Nanobody design against a clan AA aspartic protease

This site, on a clan AA aspartic protease from a Chloroflexota bacterium, is built mostly of strands in which arginines and glutamates lie among hydrophobic residues. Covering such a surface displaces water, so a binder has to bury nonpolar groups without leaving charges and backbone groups unpartnered.

Target sequence: MIRGAVNAAYEPIVRIAVRGPSGLSREIEAIVDTGYNGYLTLPPALASALELPFVTSNPGLLADGTEVTFEVRSATVLWDGHPRDIDAHMSDATPLIGMRLLDGHSLHMDVLDGGRVAIAPLTAEPSTP

Starting nanobody: QVQLVESGGGLVQAGGSLRLSCAVSGRTSSVYAVGWFRQAPGKEREFVATILWIYDWPLYADSVKGRFTISRDTAKNMVFLQMNSLKIEDTALYYCAVATGSDDYSIYSPDEYDYWGQGTQVTVSS

Here is the predicted structure of the unmutated complex.
């Protein structure tokens, strides 16, 4: 089970550990974002510090029509007590946890300042009465 | 049943180094993490560092990051804490602890560690 809290800005925050292939790691705060359908977003500076390997670049457009590339790098996340290899999108914003990382888990949030956040696997069999 | 024996504590000047050792014995196949906690007089036990045993993944408290290094020797069932650039604030009784649960929440809380050593004193003087 992964635990966190809703903050005063109404962001559901959890702490996760991220590791690169050299074994360098960092613990980060990330926003649980059910509107993001990827795995995880990370700042490029953190990806460089952890030596995260390049996977691909995708072209995209900003709102002003400027062409940019969106990098994808591979990372290992400590997810529910176990290492999980995932693709991270590079973004300068606060890290986001997306629906692909949540796959196979229930998400509970008490939506108020200081409310509980809990992410748990969907694998328990019911108790026999 | 897991047994833990710490060693390597002592008196050291500020800026100096010590290496703590933790010998882990008994039912070691159930070990998830081996961590170091410390307790100064009148304070709660605080997390220092842990290593996720089966993954060789070290994690550190912010207060020790860059100064302390946790490592393991699987052949000897040993965990080490190399403490460099010691500060007076690092003075405490240092405990080795084992968690057998796989919940990543457990690695930062002393309540989630199932087995504890007796502790080894580290004293940093000016």

All structures and binding changes here are computed predictions, and none has been checked by measurement. Numbering runs sequentially along each chain, without an antibody numbering scheme. Each round makes replacements in the current lead, initially the starting nanobody, and is compared with it.

1. Q: What happens with Y55S, D56E and L59W in CDR2, plus Y108N in CDR3?
A: The variant scores far below the starting design and cannot be placed reliably on the target. In the lead, binder Y55 hydrogen-bonds to target R19 and H82 and rests against P83, while D56 grazes R19, L59 meets A17 and Y108 bonds to E27. Removing both aromatic rings plausibly costs contact surface, though no replacement is tested separately.

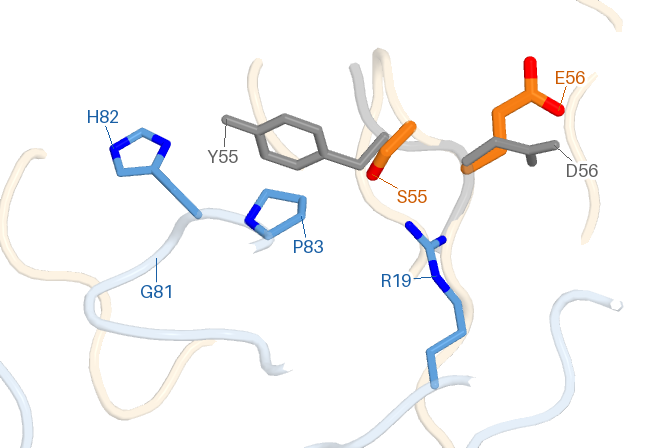
Y55S and D56E are laid onto the earlier pose near target R19, G81, H82 and P83, with old side chains gray, new ones orange and target residues blue. Throughout, dashed lines are the polar contacts of just the one model drawn; a bond that most other predictions lack is treated as absent in the text.

2. Q: How do A99L and G101R, both in CDR3, fare?
A: The pair is a better predicted binder and becomes the current lead. Neither position contacts the target consistently, before or after. However, binder D104 now reaches target I2 and D80, hydrogen-bonding to the D80 backbone. The larger side chains may reposition the loop, but their shares cannot be separated.

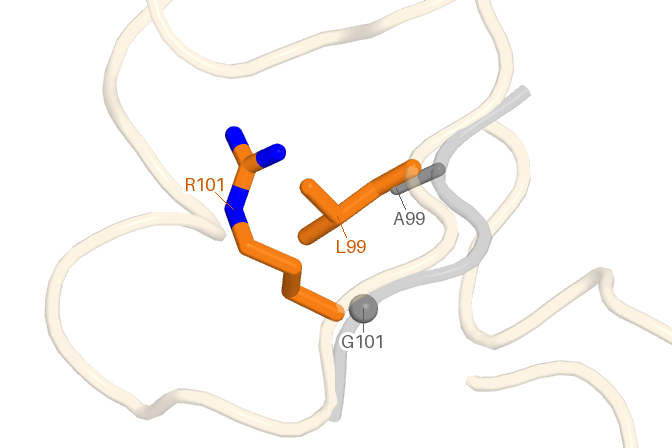
G101R and A99L are shown, with no target residue near enough to draw.

3. Q: What follows from Y32F in CDR1, together with Y55I, W57F and D104S?
A: The calculation strongly disfavors this set and finds no dependable binding arrangement. In the lead, binder W57 of CDR2 spreads across target A17–R19, T76–L78 and P83 and hydrogen-bonds to S25. Phenylalanine is smaller and lacks the indole NH, a plausible loss. The other replacements also remove polar groups from residues that bond to target D80, G81 or H82, so the cause stays open.

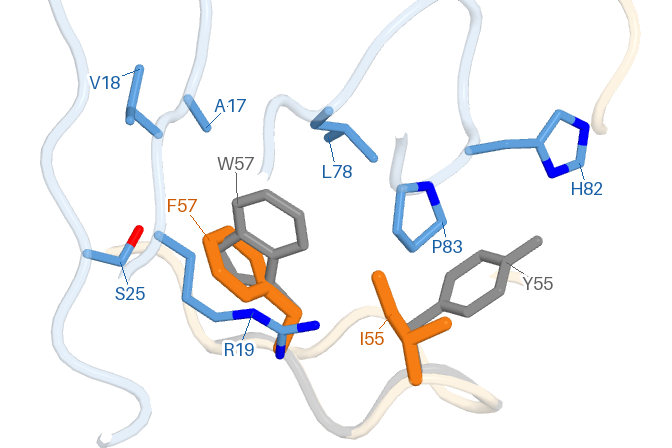
W57F and Y55I are laid onto the earlier pose beside target A17, V18, R19, S25, L78, H82 and P83.

4. Q: What is the effect of D103E in CDR3?
A: It is predicted to bind much more weakly. Binder D103 only brushes target M1 and G81, and glutamate brushes just M1. The neighboring binder D104, however, loses its contacts with target I2 and D80. The charge is unchanged, so the extra methylene probably disturbs how the loop sits.

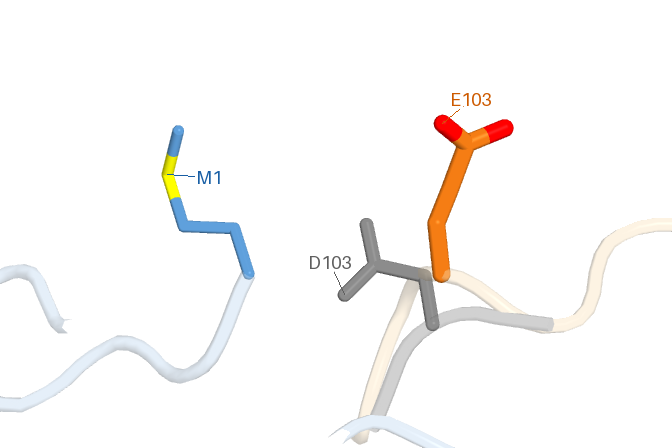
D103E is shown with target M1.

5. Q: How does L52T in CDR2 do alongside D103I, Y105N and I107V in CDR3?
A: This is a far poorer predicted binder, with a position too uncertain to reveal new contacts. In the lead, binder L52 lies against target L78, I107 grazes that leucine, Y105 leans on R3 and D103 skims M1 and G81. Smaller side chains at 52, 105 and 107 could leave gaps, although the lost charge at 103 may also matter.

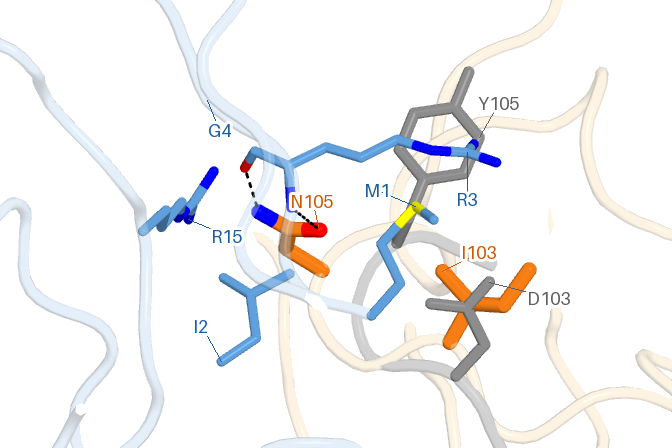
Y105N and D103I are shown with target M1, I2, R3, G4 and R15.

6. Q: Where do Y32N, S102R, D103L and Y108Q leave the design?
A: The variant scores far below the current lead and has no trustworthy placement. Binder Y32 and Y108 had supplied both surface and hydrogen bonds, at target G81 and E27 respectively. Amides can still hydrogen-bond but cannot match a ring's broad face. S102 and D103 had only light contacts near target G81, where added bulk might also interfere.

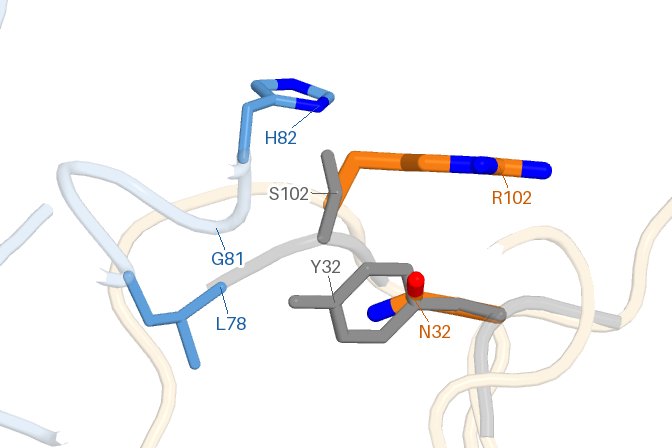
S102R and Y32N are laid onto the earlier pose near target L78, G81 and H82.

7. Q: What does D104Y in CDR3 do?
A: It is expected to be a stronger binder and is carried forward. Aspartate had touched target I2 and bonded to the backbone of D80 and G81. Tyrosine instead lies against I16, A17 and L78 and hydrogen-bonds to E27, so a ring with a polar tip seems to suit this mixed surface. Elsewhere, binder D103 gains a salt bridge with target R3, Y105 reaches I2 and L59 reaches E27.

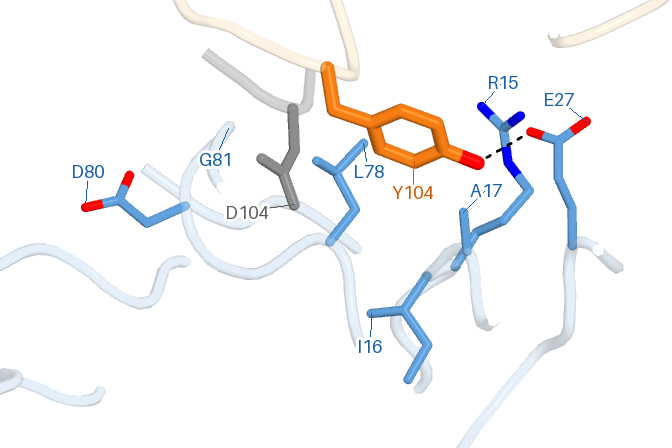
D104Y is shown among target R15, I16, A17, E27, L78, D80 and G81.

8. Q: How does P58H in CDR2 compare with the current lead?
A: The variant is predicted to bind far more weakly. Proline and histidine both make only glancing contact with target S25, so the contacts do not explain the result.

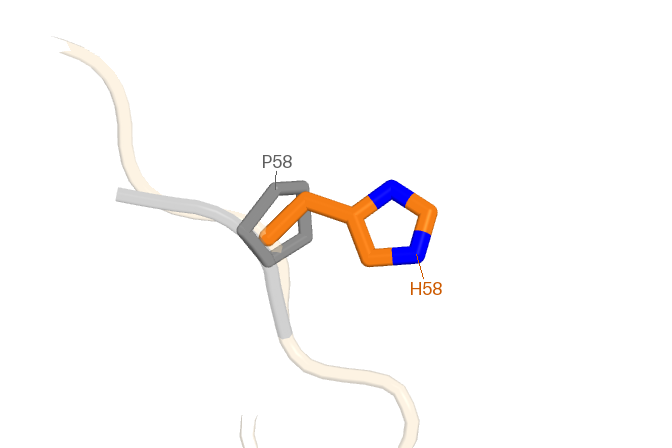
P58H is shown, with no target residue within drawing range.

9. Q: What happens when V31T, Y32F and A33S in CDR1 accompany P58H?
A: The calculation favors this combination, which becomes the current lead. Binder F32 gives up tyrosine's hydrogen bond to target G81 but still touches it and adds nonpolar contact with L78. Binder Y55 also reaches L78 and now bonds to the G81 backbone. The backbone bonds from binder Y55 and D56 to target R19 disappear, and L59 shifts from E27 to S25. T31 and S33 make no lasting target contact, and H58 merely skims G23 and S25. Closer coverage of L78 may explain the gain, but no single replacement can be credited. Given round 8, the effect of H58 evidently depends on its surroundings.

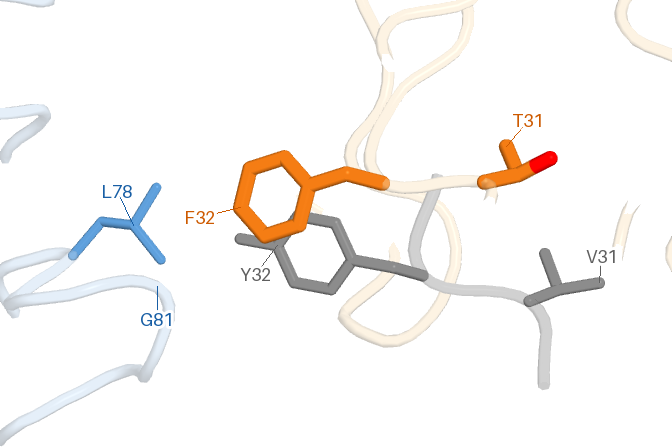
Y32F and V31T are shown with target L78 and G81.

10. Q: What comes of D56S, D103G, Y104S and S106A?
A: The set is a much poorer predicted binder, and its docking is unresolved. In the current lead, binder D103 touches target M1 and bonds through its backbone to R3, while S106 hydrogen-bonds to R15 and E27. D56 and, by now, Y104 make only faint contacts. Alanine removes the hydroxyl at 106 and glycine may loosen CDR3, either of which could contribute.

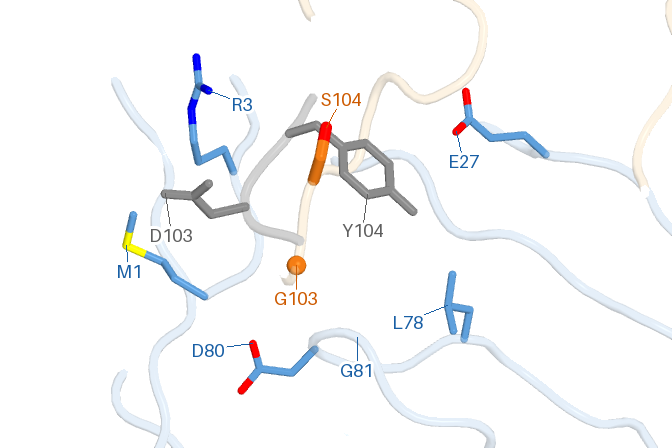
D103G and Y104S are laid onto the earlier pose near target M1, R3, E27, L78, D80 and G81.

11. Q: What is the result of L52S in CDR2?
A: It is expected to be a much weaker binder, and no convincing complex emerges. Binder L52 meets target L78, leucine against leucine. Small, polar serine probably leaves that hydrophobic contact unfilled, a reading that also fits the threonine in round 5.

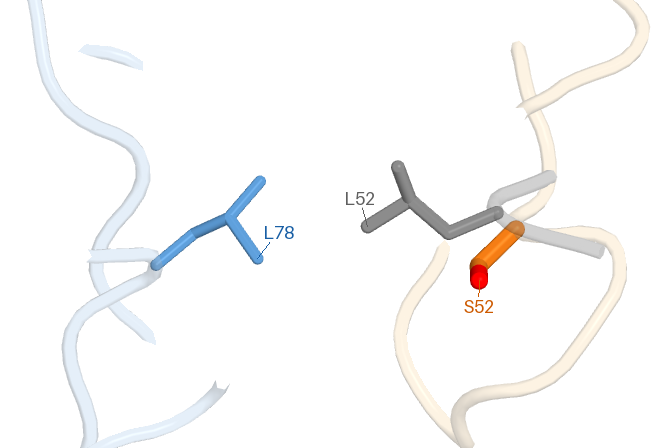
L52S is laid onto the earlier pose next to target L78.

12. Q: How do H58Q and S106V fare together?
A: They score far below the current lead, without a credible placement. Binder H58 only grazes target G23 and S25, whereas S106 bonds to R15 and E27. Valine would put a branched, nonpolar group beside those charges, which is the more obvious liability, though position 58 has already proved sensitive.

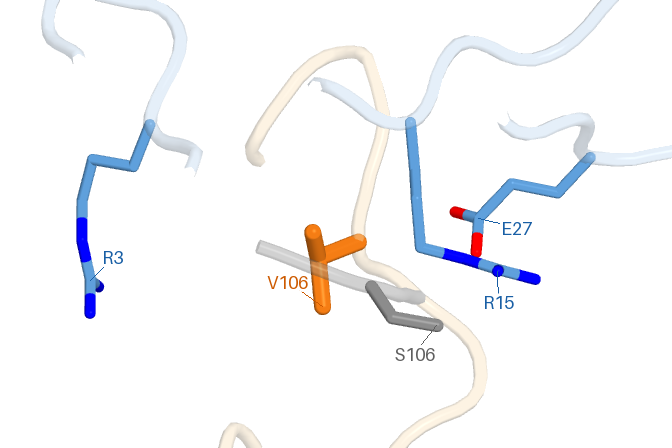
S106V is laid onto the earlier pose beside target R3, R15 and E27.

13. Q: What does S106R in CDR3 do?
A: The calculation heavily disfavors it and cannot settle on a binding mode. Arginine could in principle pair with target E27, but it is much longer than serine and brings positive charge toward target R15. Together with the alanine and valine variants, this suggests that the position calls for something both small and polar.

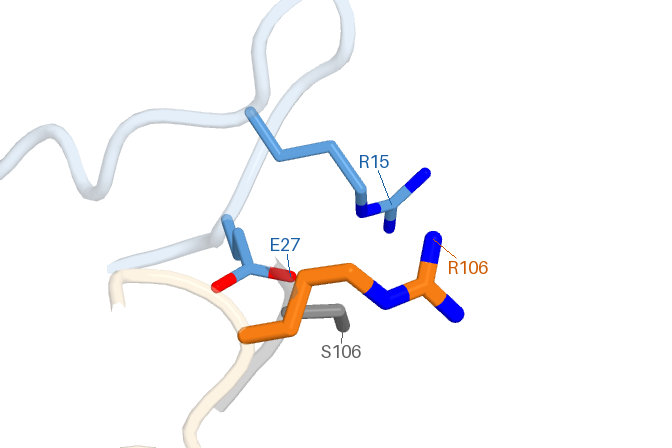
S106R is laid onto the earlier pose with target R15 and E27.

14. Q: What follows from E112P in CDR3?
A: The variant is predicted to bind far more weakly, and its position on the target is uncertain. Binder E112 forms a salt bridge with target R3. Proline removes that charge and also restricts the backbone, and either effect could be responsible.

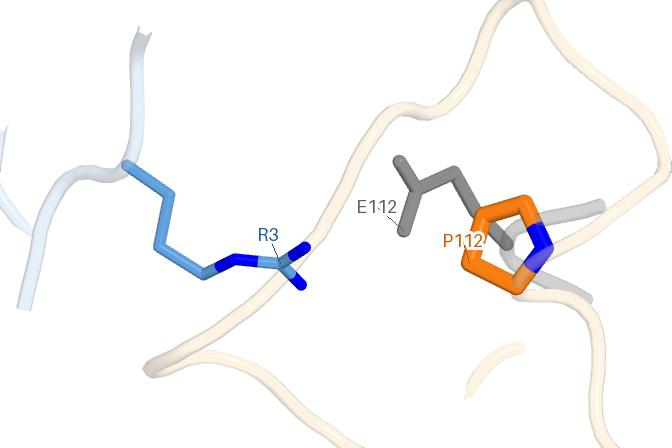
E112P is laid onto the earlier pose near target R3.

15. Q: How does the design respond to D103S and I107P in CDR3?
A: It becomes a far poorer predicted binder with no reliable pose. Binder I107 hydrogen-bonds through its backbone to target E27, and proline has no backbone NH to donate. Serine could keep the backbone bond from position 103 to target R3, but it removes a negative charge near that arginine. Both losses are plausible causes.

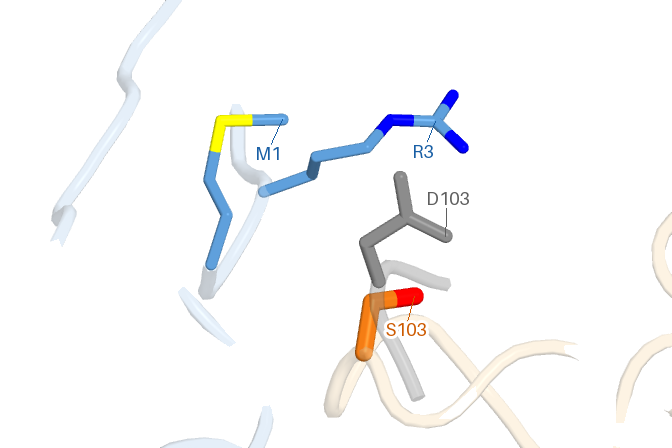
D103S is laid onto the earlier pose beside target M1 and R3.

16. Q: What is the outcome of F32G, L52F, L59I and Y105P?
A: The variant scores far below the current lead, and its contacts cannot be established. In the lead, binder F32 and L52 cover target L78, L59 lies along A17, S25 and R26, and Y105 rests on G4 and R15. Glycine and proline remove aromatic surface, while phenylalanine and isoleucine alter the shape of existing contacts. Their effects cannot be told apart.

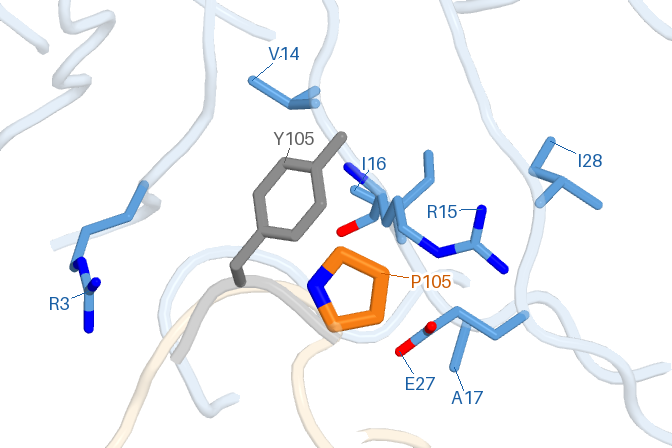
Y105P is laid onto the earlier pose near target R3, V14, R15, I16, A17, E27 and I28.

The best design overall comes from round 9 and carries V31T, Y32F, A33S, P58H, A99L, G101R and D104Y. It is predicted to bind far more tightly than the starting nanobody, and its interface is modelled with confidence.

Final sequence: QVQLVESGGGLVQAGGSLRLSCAVSGRTSSTFSVGWFRQAPGKEREFVATILWIYDWHLYADSVKGRFTISRDTAKNMVFLQMNSLKIEDTALYYCAVLTRSDYYSIYSPDEYDYWGQGTQVTVSS

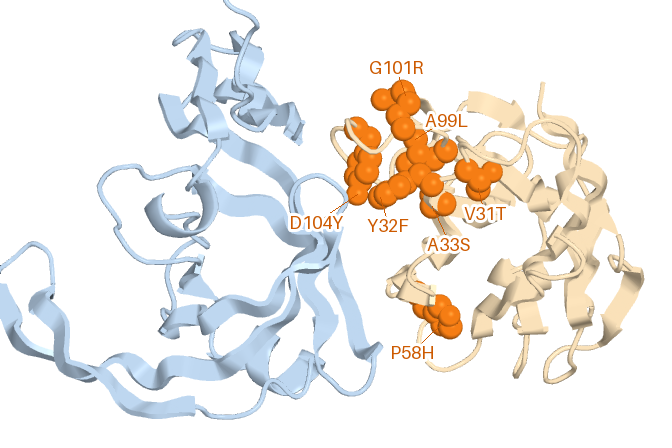
The final complex shows the target in pale blue and the binder in pale orange, with side chains that differ from the start as orange spheres.

On this target, the predictions favor hydrophobic coverage around L78, supplied by binder F32, L52, Y55 and W57. Tryptophan at 57 spans the neighboring strands, tyrosine at 55 adds hydrogen bonds to target G81 and H82, and leucine at 59 covers A17. The clearest evidence here is for leucine over serine at 52, since the other positions change only in groups.

At the charged patch, the predictions favor well-placed polar partners. Binder S106 serves target R15 and E27, the I107 backbone and Y108 also engage E27, and Y105 rests against R15. Acidic D103 and E112 lie near target R3, and framework D62 pairs with R26. Tyrosine is favored over aspartate at 104, although its final contacts are light. Binder R101 sits near the like charge of target R3, so its retention is no proof that arginine is ideal there.

The calculation disfavors a small polar residue at 52, a longer acid at 103, arginine at 106 and proline at 112. It also disfavors sets that strip several aromatic rings or put proline at 105 or 107. Even positions with little target contact, such as 58, need to be judged in the context of the whole design.